# Designing a minibinder for the bacterial ribonuclease P protein

A glycine, with no side chain of its own, leaves a bare patch among the valines and leucines on the β-sheet of our target, the bacterial ribonuclease P protein component. Arginines and lysines border this greasy surface, and a 70-residue minibinder lays its first and third helices across the site. Every structure and effect described here comes from computation, so each is a plausible prediction that no measurement has confirmed.

Target sequence: MLKGSLRWRDDFFGIYALPNPHPFGRLGVVVSRKTSPRAVVRNRVKRQIREAFRGRQEKLEGLDFVVVASPKAGRAQTASLRASLQQLWEKVEQRCKKS

Starting binder: SAAKEEIIEMLVALTFLFFQLKDAGPGEAPKVRAKIEKLKREIRAFAKKHGLEPYLQFIEDNRRDILGNQ

Each round makes one substitution in the working design, the best binder so far, and is judged against it.

Round 1. Binder Asp23, on helix 1, rests against target His22, hydrogen-bonds to it and forms a salt bridge with Arg26. What's the effect of Asp23→Glu on binding? Prediction: Negative, and strongly so. Glutamate keeps these interactions and even avoids the nearby like charge of target Asp64, so the contacts don't explain the drop. Asp23 stays.

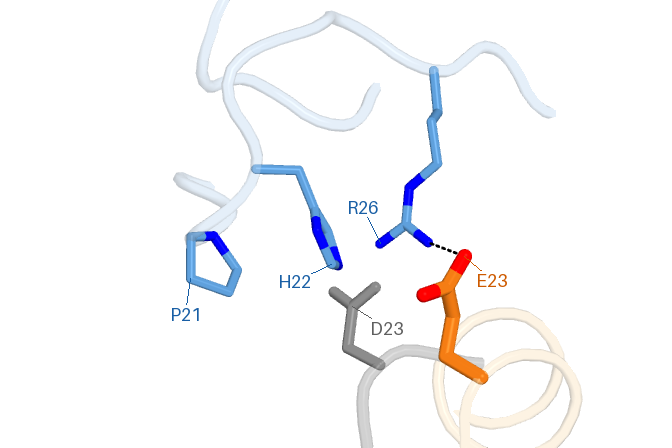
Asp23→Glu, with the old side chain in gray, the new one in orange, and target Pro21, His22 and Arg26 in blue. These views use one predicted model apiece and draw its polar contacts as dashes; only those that persist from model to model count as bonds in the text.

Round 2. Binder Thr15, also on helix 1, sits against target Val66. Is the effect of Thr15→Val on affinity positive, negative, or null? Prediction: Positive. Valine still meets Val66, and replacing a hydroxyl with a methyl probably suits this nonpolar surface. Elsewhere, binder Leu11 reaches target Val30, while binder Asp65 gains a salt bridge to target Lys46 and a backbone hydrogen bond to Arg50. Val15 joins the working design.

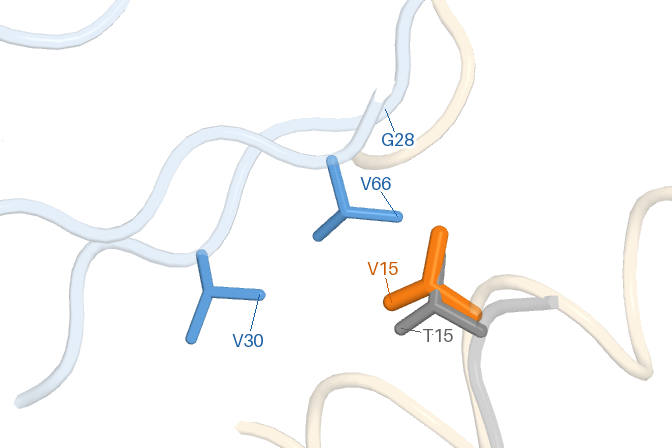
Thr15→Val beside target Gly28, Val30 and Val66.

Round 3. The ring of binder Phe19, on helix 1, covers target Arg26, Leu27, Gly28 and Asp64. What's Phe19→Val likely to do to binding? Prediction: Likely diminish it greatly. The binder can no longer be placed reliably on the target. Valine is probably too short to fill the space above the glycine, and Phe19 is kept.

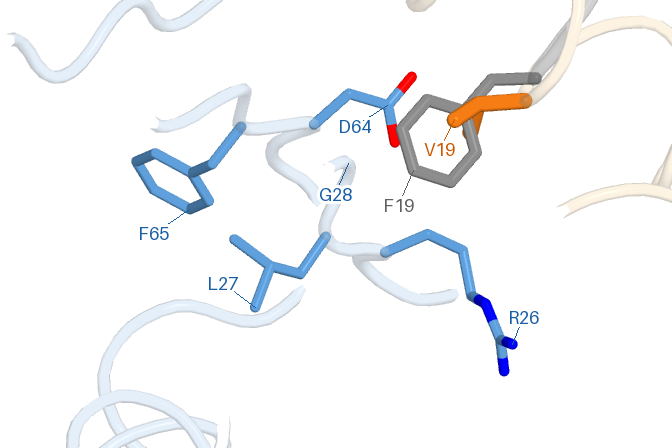
Phe19→Val with target Arg26, Leu27, Gly28, Asp64 and Phe65.

Round 4. On helix 3, binder Asp65 pairs with target Lys46 and Arg50. How does Asp65→Glu affect binding? Prediction: Negative. Glutamate retains only the Arg50 salt bridge. Binder Asn62 gains a hydrogen bond to the target's Val29 backbone, but binder Ile66 loses one there, and Leu11 and Phe19 part from target Val30 and Gly28, respectively. The longer side chain may nudge the binder out of position. Asp65 remains.

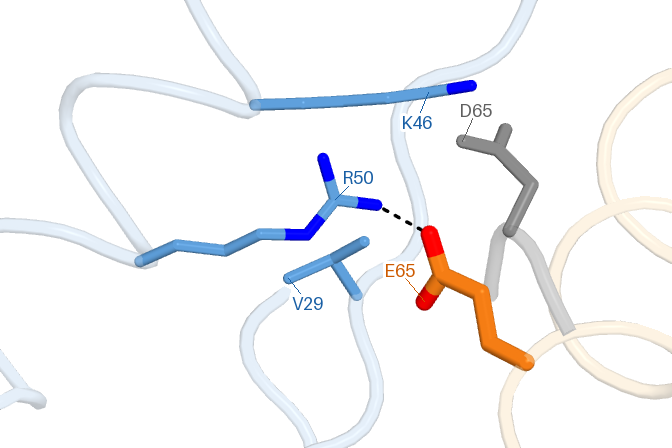
Asp65→Glu near target Val29, Lys46 and Arg50.

Round 5. Binder Phe16, in the middle of helix 1, nestles among target Leu2, Tyr16, Ala17, Leu18, Asp64 and Val66. Is Phe16→Leu positive, negative, or null for affinity? Prediction: Null. Leucine touches only Leu18 and Val66, yet that appears to suffice, suggesting that hydrophobic bulk matters more here than an aromatic ring. The working design keeps phenylalanine.

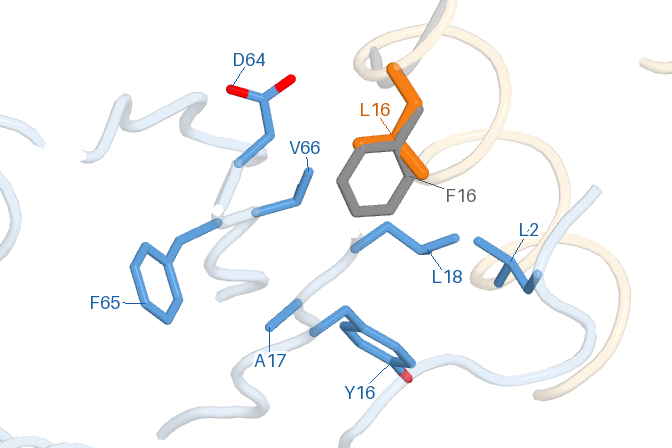
Phe16→Leu among target Leu2, Tyr16, Leu18 and Val66.

Round 6. Binder Lys4, near the start of helix 1, just grazes target Pro71. What's Lys4→Val likely to do to binding? Prediction: Likely nothing. Valine finds no lasting partner on the target, and the lysine presumably has little to lose at this edge of the site. Lys4 stays.

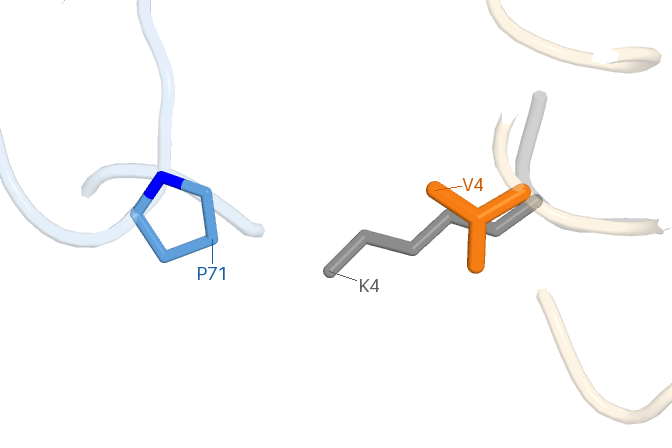
Lys4→Val and target Pro71.

Round 7. Binder Glu9, on helix 1, forms a salt bridge with target Arg7. What's the effect of Glu9→Pro on binding? Prediction: Negative. Proline trades that bridge for contact with target Leu2. Binder Leu11 leaves target Val30, and polar contacts on helix 3 shift, with Asp61 replacing Asp65 as the partner of target Lys46. Proline lacks the backbone NH that a helix relies on, so distortion is a likely cause. Glu9 is retained.

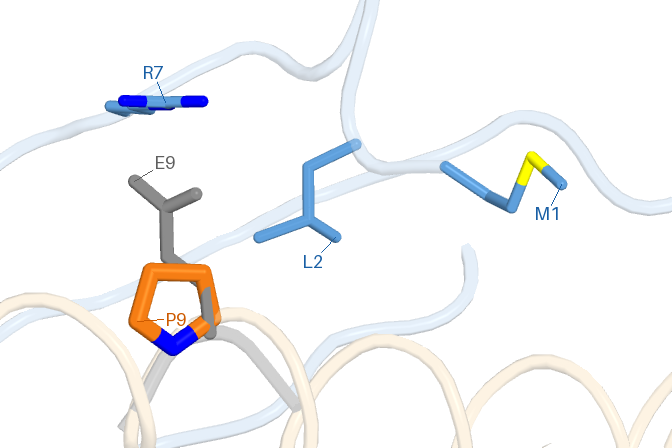
Glu9→Pro beside target Met1, Leu2 and Arg7.

Round 8. Binder Val15 leans on target Val66. Is the effect of Val15→Ile on affinity positive, negative, or null? Prediction: Negative. Isoleucine reaches target Val30 as well as Val66, but binder Leu11 loses its own contact with Val30. Even one extra carbon may crowd the gap between helix and sheet. Val15 stays.

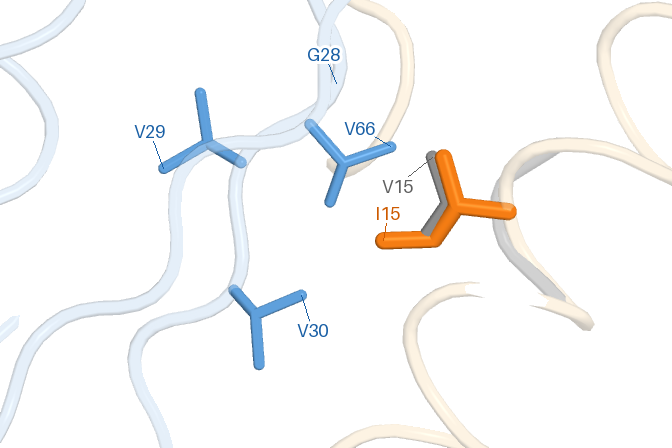
Val15→Ile with target Gly28, Val29, Val30 and Val66.

Round 9. Binder Phe16 fills the patch around target Leu2, Tyr16, Leu18 and Val66. What's Phe16→Ala likely to do to binding? Prediction: Likely diminish it sharply. No dependable bound arrangement emerges for this variant. A lone methyl probably leaves empty a space that phenylalanine or leucine can occupy, and the substitution is dropped.

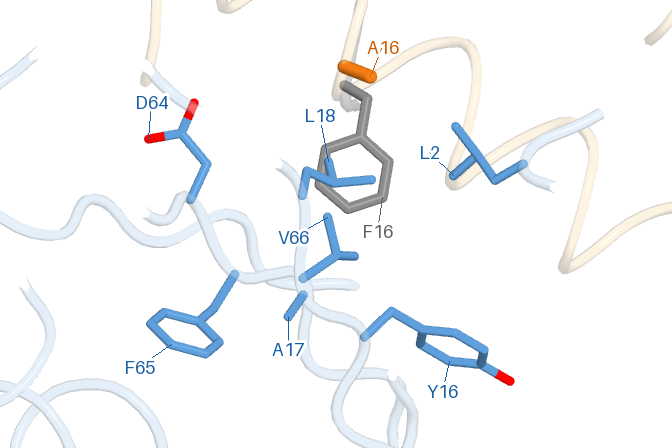
Phe16→Ala among target Leu2, Tyr16, Leu18 and Val66.

Round 10. Binder Val15 faces the sheet at target Val66. What's the effect of Val15→Tyr on binding? Prediction: Negative. Tyrosine touches target Gly28 along with Val66, while binder Asp65 loses its links to target Lys46 and Arg50. The ring may act as a wedge, disturbing the fit as far away as helix 3. Valine is kept.

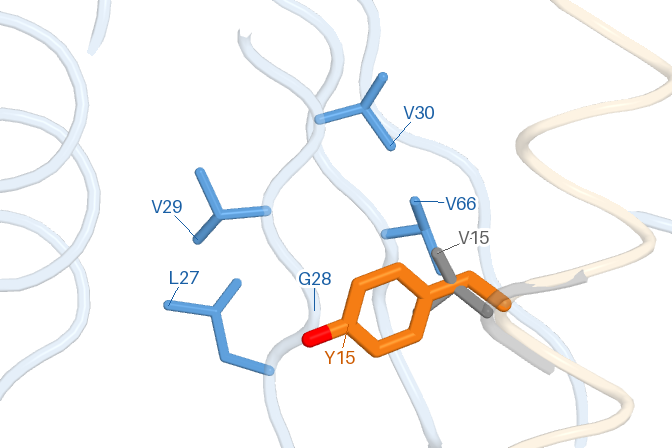
Val15→Tyr with target Leu27, Gly28, Val29, Val30 and Val66.

Round 11. Binder Phe58, on helix 3, lies against target Val30. Is Phe58→Val positive, negative, or null for affinity? Prediction: Positive. Valine meets both Val30 and Ser32 of the target. Binder Tyr55 also reaches Ser32, Asp61 takes over the salt bridge to target Lys46 from Asp65, and Asn62 hydrogen-bonds to the target's Val29 backbone. Binder Leu11 and Gln57 lose touch with target Val30 and Arg33, respectively, but the smaller side chain seems to let helix 3 settle better overall. Val58 enters the working design.

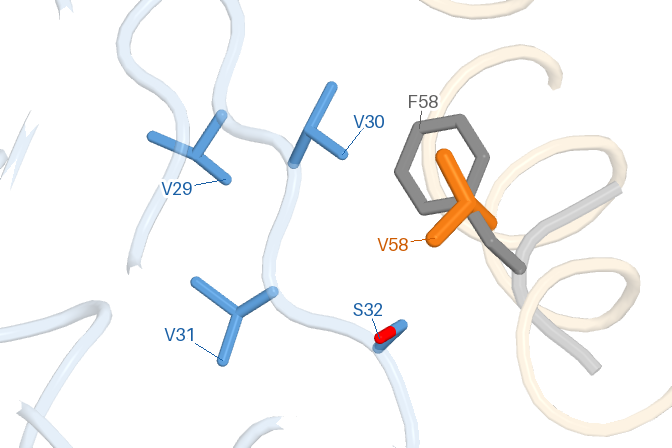
Phe58→Val beside target Val29, Val30, Val31 and Ser32.

Round 12. Binder Phe19 spans target Arg26, Leu27, Gly28 and Asp64. What's Phe19→Arg likely to do to binding? Prediction: Likely diminish it. Arginine still reaches Arg26 and Asp64 and hydrogen-bonds to the Leu27 backbone. However, it uncovers Gly28 and brings a positive charge close to Arg26, which probably outweighs the new bond. Phe19 stays.

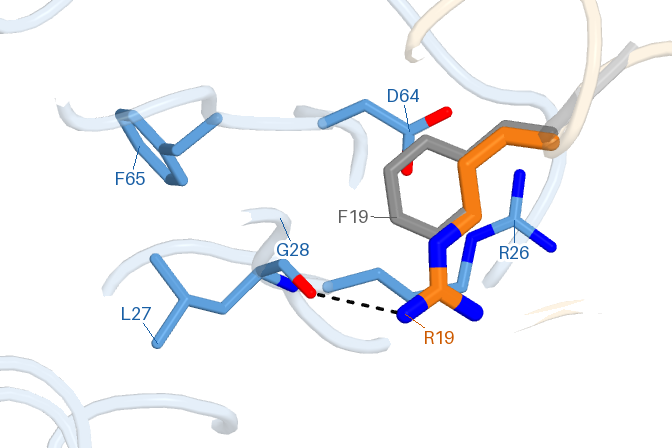
Phe19→Arg with target Arg26, Leu27, Gly28, Asp64 and Phe65.

Round 13. Binder Ala13, on helix 1, touches Met1 and Leu2 at the target's N-terminus. How does Ala13→Lys affect binding? Prediction: Neutral. Lysine only brushes Leu2. Its flexible chain can probably turn toward solvent, and alanine's contacts seem to count for little. The working design is unchanged.

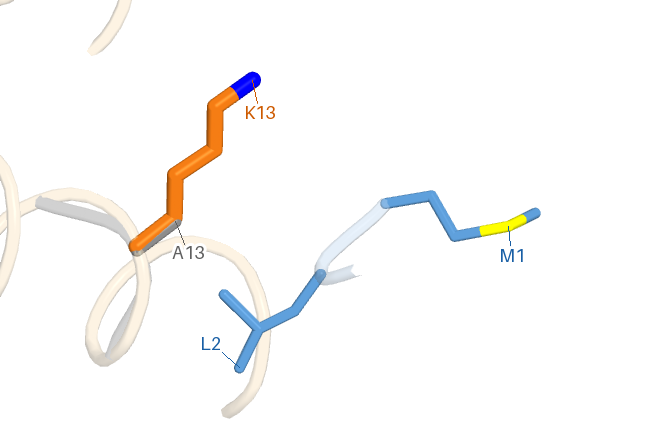
Ala13→Lys near target Met1 and Leu2.

Round 14. Binder Glu9 now rests on target Leu2 as well as pairing with Arg7. Is the effect of Glu9→Asp on affinity positive, negative, or null? Prediction: Null. The shorter aspartate makes only glancing contact with target Leu2, Arg7 and Tyr16. The salt bridge therefore looks dispensable, which supports a backbone explanation for the proline result. Glu9 remains.

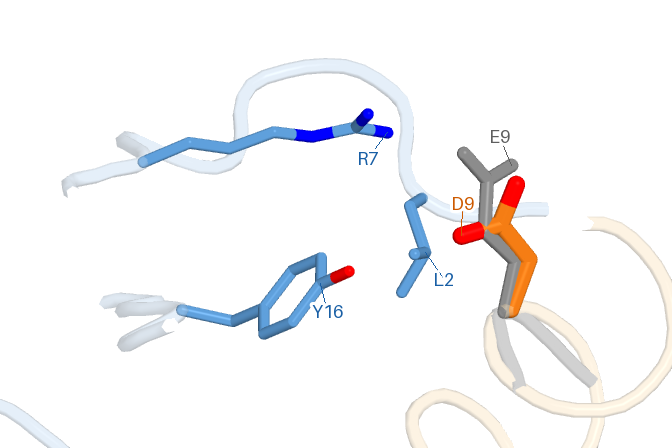
Glu9→Asp beside target Leu2, Arg7 and Tyr16.

Round 15. Binder Phe16 occupies its patch around target Leu18 and Val66, now touching Phe65 too. What's Phe16→Gln likely to do to binding? Prediction: Likely diminish it. Glutamine holds on to Leu18 alone. It is close in size to the tolerated leucine, so its polar amide is the probable mismatch with this oily surface. Phe16 is retained.

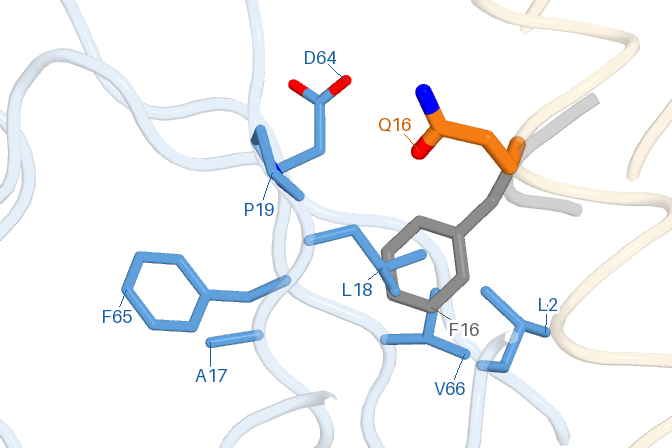
Phe16→Gln among target Leu2, Leu18, Phe65 and Val66.

Round 16. Binder Pro54, early in helix 3, lies against target loop residues Arg33 and Lys34 and shares a backbone hydrogen bond with Arg33. What's the effect of Pro54→Ala on binding? Prediction: Neutral. Alanine preserves all of these interactions, so the proline ring appears unnecessary for them. With nothing gained, Pro54 stays.

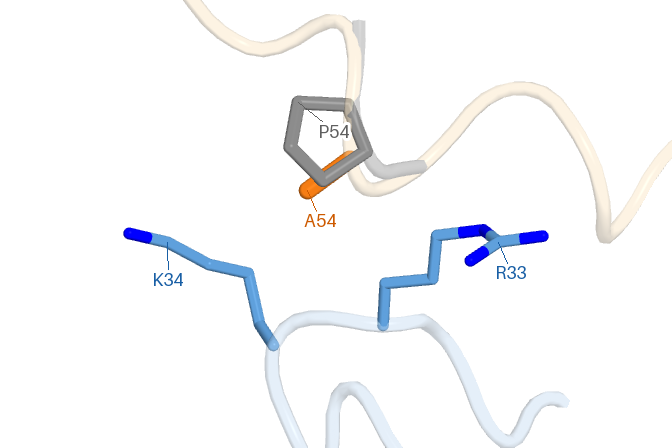
Pro54→Ala with target Arg33 and Lys34.

Round 17. The same binder proline, beside target Arg33 and Lys34, next becomes a branched, polar residue. Is Pro54→Thr positive, negative, or null for affinity? Prediction: Null. Threonine loses Lys34 but keeps both the contact and the backbone hydrogen bond with Arg33. A bond between main chains needs no particular side chain, which may explain the tolerance. Proline is again kept.

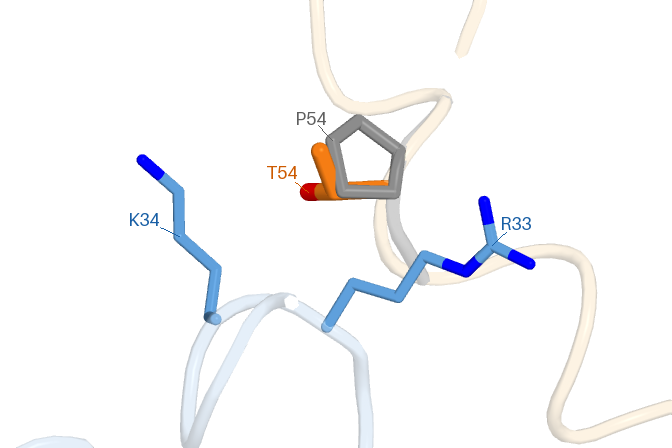
Pro54→Thr with target Arg33 and Lys34.

Round 18. Binder Val15 is still seated on target Val66. What's Val15→Ala likely to do to binding? Prediction: Likely nothing. Alanine also reaches Val66. Taken with the threonine, isoleucine and tyrosine results, this suggests that being small and nonpolar matters more here than branching. Val15 remains.

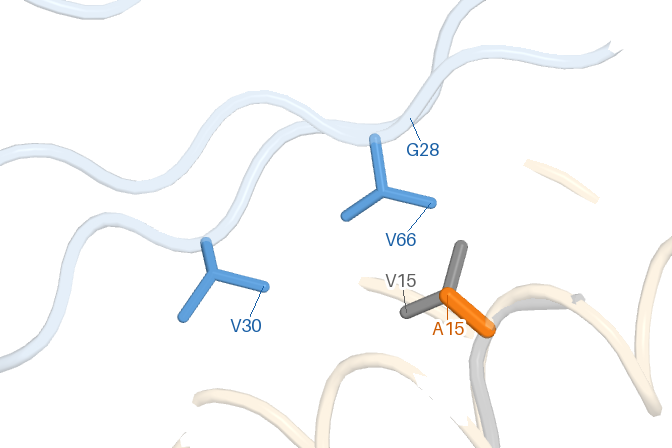
Val15→Ala beside target Gly28, Val30 and Val66.

Round 19. Binder Leu39, on helix 2, has no consistent contact with the target. What's the effect of Leu39→Ile on binding? Prediction: Neutral. Isoleucine makes none either, and exchanging similar hydrophobic residues here probably leaves the binding face undisturbed. Leu39 stays.

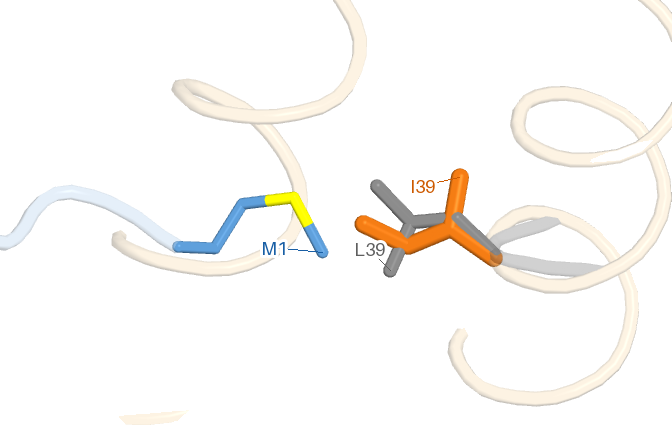
Leu39→Ile and target Met1.

The best design overall carries Thr15→Val/Phe58→Val and is predicted to bind far better than the starting binder, with a confidently modelled interface.

Final binder: SAAKEEIIEMLVALVFLFFQLKDAGPGEAPKVRAKIEKLKREIRAFAKKHGLEPYLQVIEDNRRDILGNQ

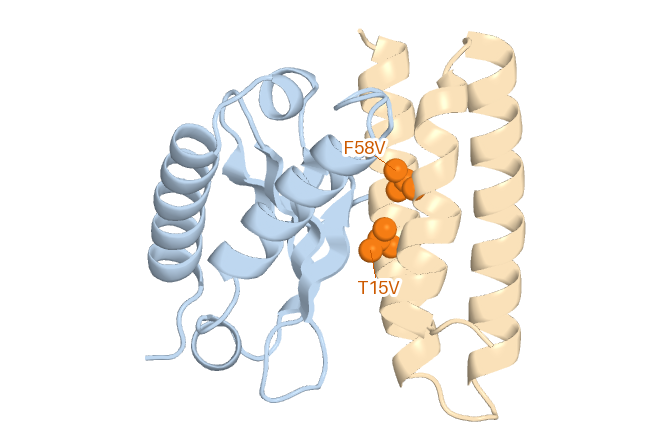
The final complex, with the target in pale blue, the binder in pale orange and the Thr15→Val/Phe58→Val side chains as orange spheres.

What does this target want from a binder? The predictions favor a helix whose nonpolar face follows the contours of the sheet. Binder position 19 does best with phenylalanine over target Gly28, where valine and arginine both fall short. Position 16 calls for a large hydrophobic residue, phenylalanine or leucine, against target Leu18 and Val66. Its neighbor, position 15, favors a small nonpolar one, valine or alanine. On helix 3, valine at position 58 is likewise preferred to phenylalanine beside target Val30 and Ser32.

Around this core, the predictions favor short acidic side chains: binder Asp23 facing target His22 and Arg26, and binder Asp65 facing target Arg50. Binder positions 4, 13, 39 and 54 tolerate the substitutions tried, and position 9 accepts either acid. The changes to avoid, by the same predictions, are lengthening Asp23 or Asp65 to glutamate, putting proline at position 9, adding bulk at 15, and placing a small or polar residue at 16 or 19.